Changing a minibinder against an archaeal deacetylase

The target, diacetylchitobiose deacetylase from Archaea: MNILAIGAHPDDVELGCGGTISKHLLIGDVVYVLILTNGEKGNHDLNKQECFNSLEKLGINRSNVLFGNFSDGFVVSDQKLIDFMEKKINELNIERVYCHYPYDRHQDHRNSSTAASSAARKIPTLLLYQGPSTSVDFEPHYFIDISPEMLSKKINALSCYESQTKKNIINLEWVRSLAVINGMRVYTKYAEAFALNHMVEGGGKNV

The starting binder, 81 residues long: SAASLDAILAGMSDDTRELFKAAVKVYAARYNDILREADDADPEDVERELAKLKRRMARDFKRFFGVTLDDDLFRAIFRSQ

Here is the predicted structure of the unmutated complex.
């Protein structure tokens, strides 16, 4: 299965679905990661290097990491962004997209979610992950169980963002606790939780 | 109250207590985010978000721990965070 995980900023994809990505790679799926921005202004090369190091910890080859080069804080859900996402979805034969839940305190997350919903309208599955700024309204009903090893890879990946973890902007204790709670909801040790935009049972490619 | 919280924790197995603590950490992070943003937000929006948080937390605590989350227990949990 060809998978695309979309994040507005470096770390978003790891926070939202890092354990799930590790699981997909273990079962032989091909995973691409699209990051729309390069992070904070003034140090894009360091941000990209940390991002490549992080995704490598999940098992993502650098050639499968894509940057949109949109400006942090200025992601707009317009035709340019939708066409950019749709082109990547088509070129990579994507069957499943992971992106931000649409109700989020960060405008880039909201706009990324809206654009992804339009760009992924013709593919079988779009799943919506949560992060630290996701609305309290997030009510997931789709859970992917993850092993202790998959959670460890997620934590190790997020630890590559050194300044973010030292400043507690990335809260690793919250990440671990969230996986525990999601697992509890479905009687497994750890899980990641998703809302559904849509999912076609039976693969959906043949209409 | 704190005494009620201590009694609830004392009645749990070690495994259940660890799950309870993880649940508190998840909800405490969101609670603190709502309060951090309160000065720049509409007071009605803040109250609505806190009410949603309390309801979701109460549902989880009842379902997974058999604990009824009243206002005193809610405040006791977040005073300790």
């Amino acid at each position: 299965m060809n998978i695309l995980a979309i994040g507005a900023h470096p770390d978003d994809v790891e926070l939202g679905c890092g354990g799930t990505i590790s699981k997909h790679l273990l079962i032989g799926d091909v995973v691409y990661v699209l990051i729309l921005t390069n992070g904070e202004k003034g140090n894009h090369d360091l941000n990209k290097q940390e991002c490549f190091n992080s995704l490598e910890k999940l098992g993502i080859n650098r050639s499968n990491v894509l940057f949109g080069n949109f400006s942090d804080g200025f992601v707009v859900s317009d035709q340019k962004l939708i066409d950019f996402m749709e082109k990547k979805i088509n070129e990579l034969n994507i069957e499943r997209v992971y992106c931000h839940y649409p109700y989020d305190r960060h405008q880039d997350h909201r706009n990324s979610s809206t654009a992804a919903s339009s760009a992924a309208r013709k593919i079988p599955t779009l799943l919506l992950y949560q992060g630290p700024s996701t609305s309290v309204d997030f009510e997931p009903h789709y859970f992917i169980d993850i092993s202790p090893e998959m959670l460890s890879k997620k934590i190790n990946a997020l630890s590559c963002y050194e300044s973010q973890t030292k400043k507690n902007i990335i809260n690793l204790e919250w990440v671990r606790s969230l996986a525990v709670i999601n697992g509890m909801r479905v009687y497994t040790k750890y899980a990641e939780a998703f809302a559904l935009n849509h999912m076609v049972e039976g693969g959906g490619k043949n209409v | 109250s704190a005494a009620s919280l201590d009694a609830i924790l004392a009645g749990m197995s070690d495994d259940t207590r660890e799950l309870f603590k993880a649940a508190v950490k998840v909800y405490a992070a969101r609670y603190n985010d709502i309060l951090r943003e309160a000065d720049d937000a509409d007071p009605e929006d803040v109250e609505r978000e806190l009410a949603k948080l309390k309801r979701r937390m109460a549902r989880d605590f009842k379902r997974f721990f058999g604990v009824t989350l009243d206002d005193d227990l809610f405040r006791a949990i977040f005073r300790s965070q």

The site on the target combines a helix, running from E173 to R185, with loops that carry R105 and residues Q130 to E139. The binder meets it with its second and third helices. Every structure and outcome here is computed, so all statements about binding are predictions, not measurements.

The starting design is the first lead, and each mutant is compared with the current lead.

What happens with F to V at position 64 and F to W at position 65? Both phenylalanines, on the binder's third helix, rest against target M184, and F64 also touches R185.

Prediction: The calculation strongly disfavors this mutant and finds no reliable bound arrangement. Shrinking one side chain while enlarging its neighbor may spoil the fit around M184, though neither can be blamed alone.

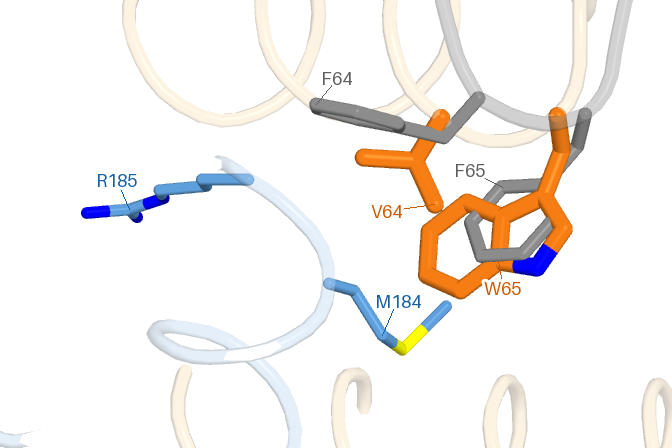
F to V at 64 and F to W at 65 near target M184 and R185, with old side chains gray, new ones orange and target residues blue. Each close-up shows one of several predicted models, with close polar atoms joined by dashes; the description keeps to bonds found in a majority of the models.

What about L to M at position 19 with V to I at position 26? On the second helix, L19 touches target M184, and V26 touches S177 and L178.

Prediction: Computed binding holds level, and the lead stays. M19 keeps its partner and I26 adds W174, so these similar nonpolar side chains seem to do the same job.

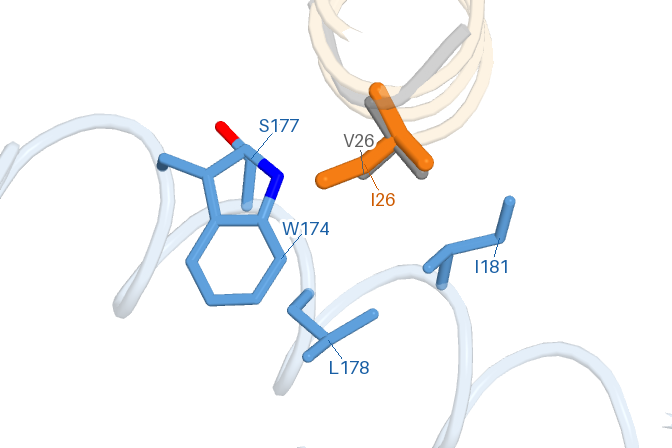
V to I at 26, with target W174, S177, L178 and I181.

How does V to F at position 26 fare alone, putting a ring where valine meets target S177 and L178?

Prediction: It is predicted to be harmless but no help, and is not kept. F26 lies against W174, L178 and I181 and leaves S177, perhaps an even trade.

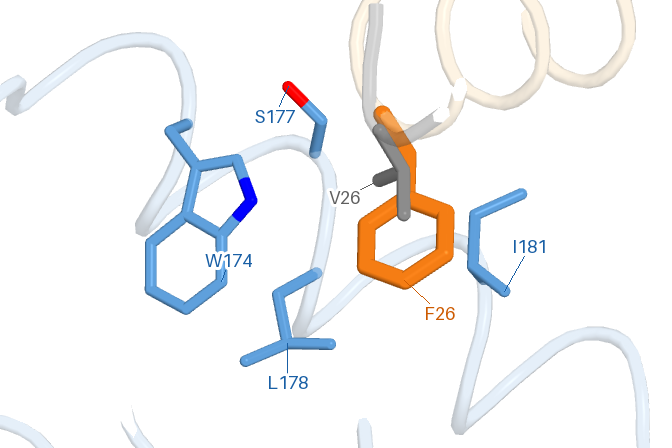
V to F at 26, with target W174, S177, L178 and I181.

What follows from R to Q at position 30 and R to W at position 56? R30 touches target V136 and sits near the like-charged R105. R56, on the third helix, hydrogen-bonds to the backbone from V136 to F138 and forms a salt bridge with E139.

Prediction: The mutant ranks lower and is dropped. Q30 keeps V136, but W56 only grazes F138, P140 and R185. Losing the polar bonds at 56 is a likely cause.

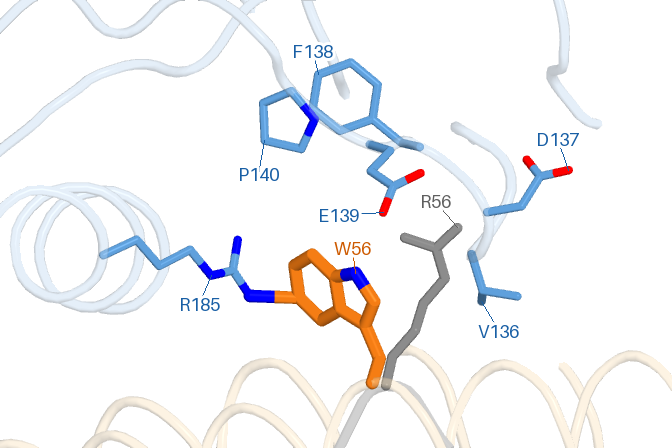
R to W at 56, with target V136 to P140 and R185.

What does L to K at position 19 do, where leucine leans on target M184?

Prediction: Computed binding goes up, and this becomes the current lead. K19 still touches M184, presumably through its hydrocarbon stem. The contacts do not explain the gain.

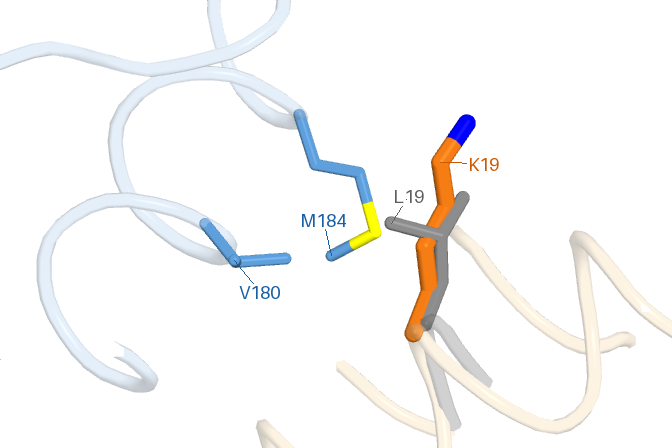
L to K at 19, with target V180 and M184.

How about K to R at position 25 and R to G at position 30? K25 forms a salt bridge with target E173. R30 lies near R105, touches V136 and now hydrogen-bonds to the T134 backbone.

Prediction: The ranking hardly moves, so the lead stands. R25 keeps the bridge and adds a hydrogen bond to S177, while G30 has no lasting contact. Gain and loss may cancel.

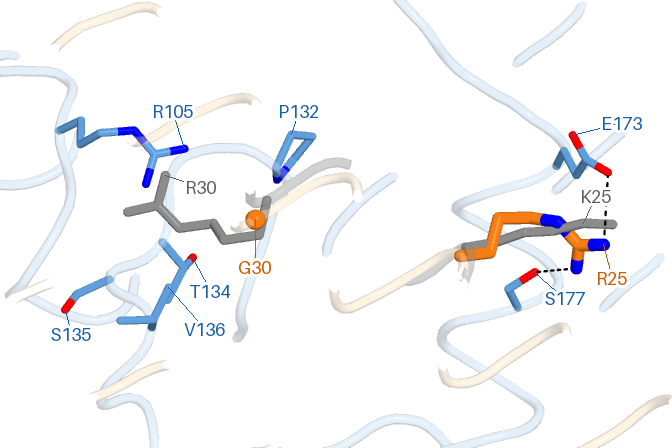
K to R at 25 and R to G at 30, with target residues including R105, T134, V136, E173 and S177.

What comes of D to E at position 33 and K to L at position 52? D33 pairs with target R105, while K52 touches V136 and pairs with D137.

Prediction: The calculation has no preference, and neither change is kept. E33 retains its salt bridge. L52 still touches both partners without a charge, suggesting its bridge is dispensable here.

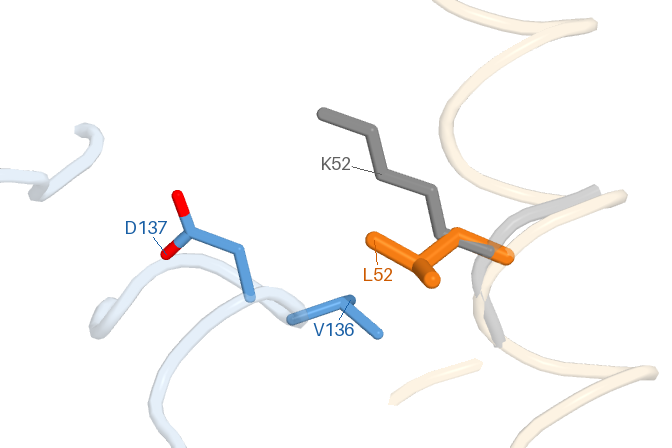
K to L at 52, with target V136 and D137.

Does E to D at position 37 matter, shortening a second-helix acid that pairs with target R105?

Prediction: Computed binding is essentially unchanged, as is the lead. D37 makes the same salt bridge, so either length apparently reaches.

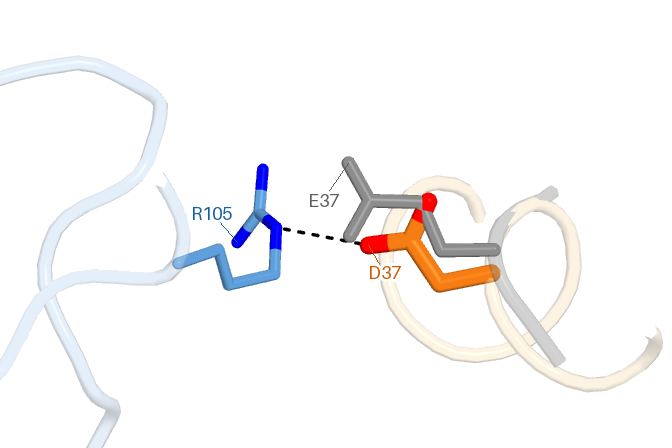
E to D at 37, with target R105.

And V to M at position 26, where valine sits on target S177 and L178?

Prediction: This is a poorer predicted binder and is set aside. M26 touches L178 and I181 but leaves S177, without gaining W174 as isoleucine and phenylalanine do. A flexible chain may fill this spot less well than a branched or aromatic one.

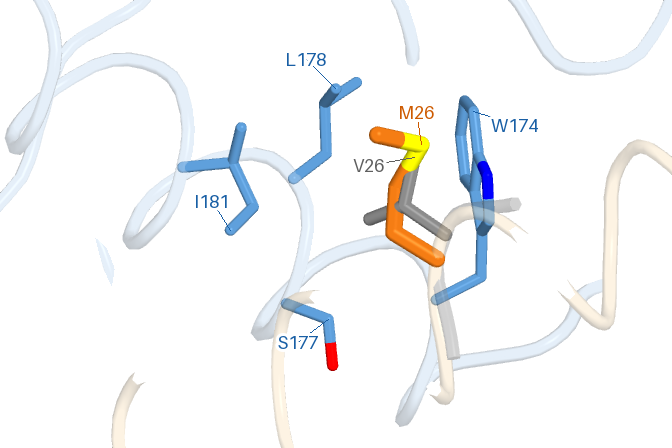
V to M at 26, with target W174, S177, L178 and I181.

What about A to Y at position 29 with D to V at position 33? A29 touches target W174, and D33 bridges to R105.

Prediction: The calculation favors the pair, which joins K19 in the current lead. Y29 spans P132, N171 and W174, while V33 only brushes R105. The ring's broader contact plausibly outweighs the lost bridge, but the changes are not tested separately.

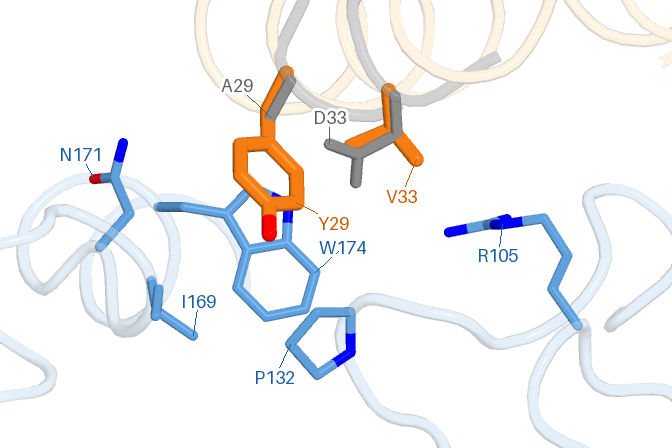
A to Y at 29 and D to V at 33, with target R105, P132, I169, N171 and W174.

How do A to S at position 22 and R to F at position 30 fare? A22 sits against target S177, V180 and I181. R30, still near R105, now hydrogen-bonds to Q130 and the backbone of G131, P132 and T134.

Prediction: The mutant ranks alongside the lead and does not replace it. S22 loses I181, and F30 just skims T134 and W174. The arginine's hydrogen bonds seem to be expendable.

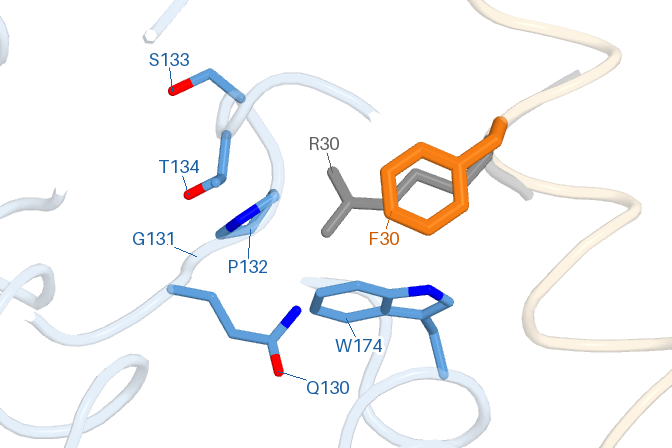
R to F at 30, with target Q130 to T134 and W174.

What happens with Y to S at position 27 and R to Q at position 56? Y27, on the second helix, grazes target R185. R56 bonds to the F138 backbone, touches E139 and lies near R185.

Prediction: Computed binding goes down, and the lead stays. S27 has no lasting contact, and Q56 bonds only to the V136 backbone. A neutral amide may hold this acidic loop less well, though losing the tyrosine could also matter.

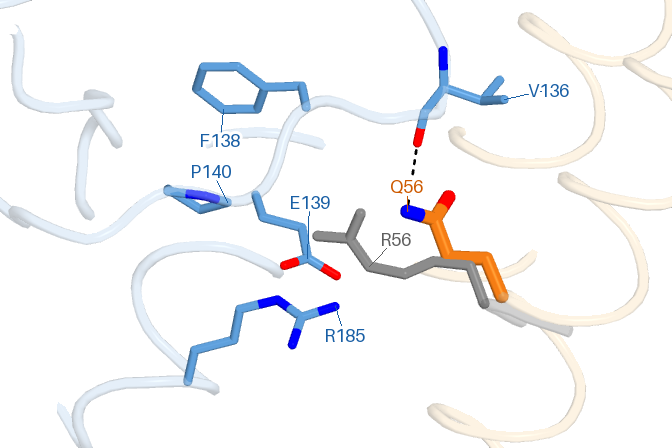
R to Q at 56, with target V136, F138, E139, P140 and R185.

What of L to F at position 53 and F to L at position 64? On the third helix, L53 touches target V136, and F64 touches M184 and R185.

Prediction: The pair is predicted to be harmful and is discarded. F53 nearly loses V136, while L64 keeps both partners. A poor fit at 53 or the missing ring at 64 could be responsible.

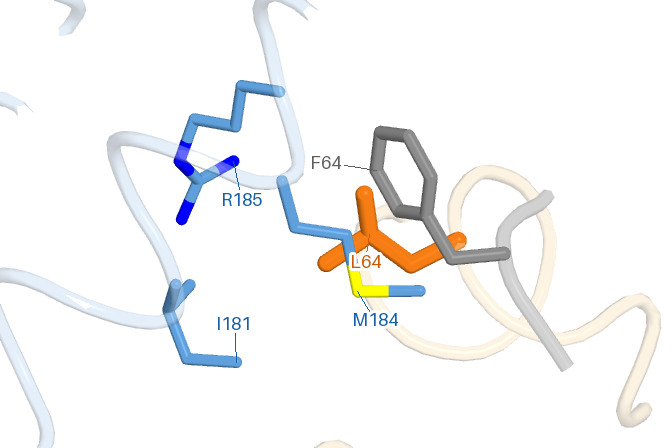
F to L at 64, with target I181, M184 and R185.

What about K to V at position 25 with E to D at position 37? K25 bridges to target E173, and E37 to R105.

Prediction: This mutant ranks higher and becomes the current lead. V25 nestles against E173 and S177, and D37 keeps its bridge. Since D37 alone makes no difference in an earlier lead, valine probably supplies the gain, perhaps because close packing is worth more here than charge pairing.

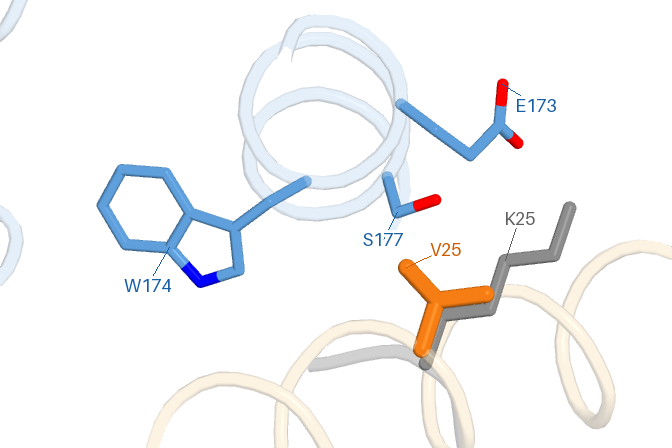
K to V at 25, with target E173, W174 and S177.

How do A to T at position 22 and R to A at position 56 compare? A22 touches target S177, V180 and I181. R56 bonds to the V136 and F138 backbone and bridges to E139.

Prediction: The calculation disfavors them, and neither is kept. T22 retains alanine's partners, but A56 hardly reaches V136. The lost hold on the loop is the likelier cause.

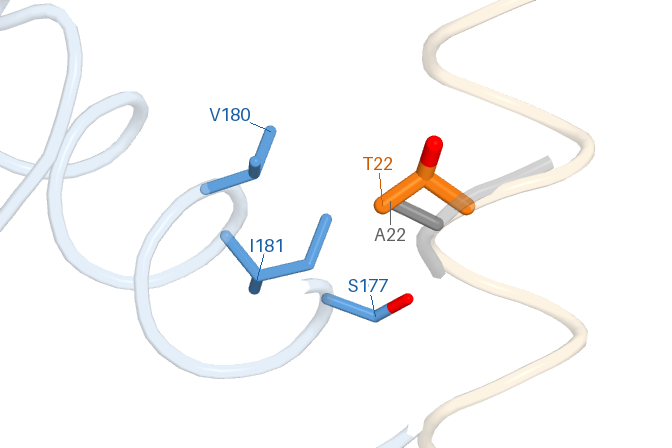
A to T at 22, with target S177, V180 and I181.

What results from R to F at position 30 with R to K at position 56? R30 bonds to the target backbone at G131, P132 and T134. R56 bonds to the V136 and F138 backbone and pairs with E139.

Prediction: The mutant is a better predicted binder and takes the lead. F30 now settles against Q130, P132 and W174, which it scarcely manages in the mutant with S22. K56 keeps both backbone bonds without the E139 bridge. The ring's closer fit may help, but the credit cannot be divided.

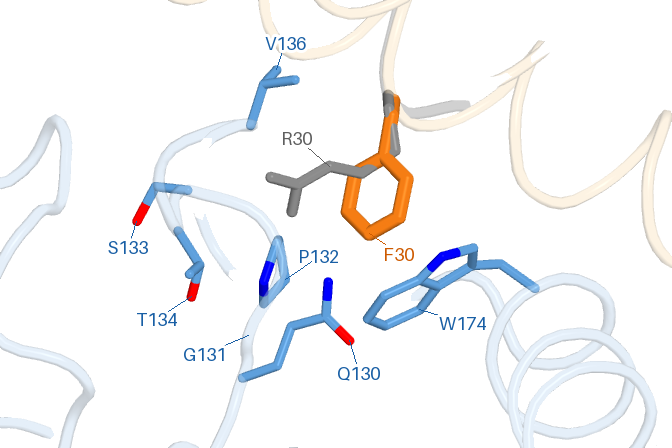
R to F at 30, with target Q130 to T134, V136 and W174.

That mutant is the best overall. It carries K19, V25, Y29, F30, V33, D37 and K56, ranks far above the start and has a confidently predicted interface.

Its sequence: SAASLDAILAGMSDDTREKFKAAVVVYAYFYNVILRDADDADPEDVERELAKLKRKMARDFKRFFGVTLDDDLFRAIFRSQ

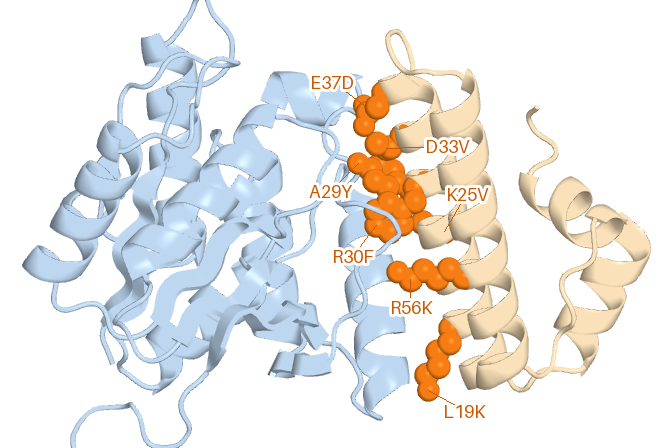
The final complex, with the target pale blue, the binder pale orange and the side chains that differ from the start as orange spheres.

For this target, the predictions favor a largely nonpolar face on the binder's second helix: small A22, valine at 25 and 26, and aromatic rings at 29 and 30 against target P132 and W174. Position 26 also accepts isoleucine or phenylalanine, but methionine is disfavored. Lysine is preferred to leucine at 19, beside target M184.

On the third helix, they favor a long, positively charged side chain at 56 that can bond to the target backbone at V136 and F138. Mutants with tryptophan, glutamine or alanine there all rank lower, as do those that disturb L53, F64 and F65, although each carries two changes.

Binder D37, K52, R59 and D60 pair with target R105, D137, E139 and R185, respectively. The bridges at 25, 33 and 52 appear expendable, so the predictions favor close packing and a hold on the loop backbone over preserving every salt bridge.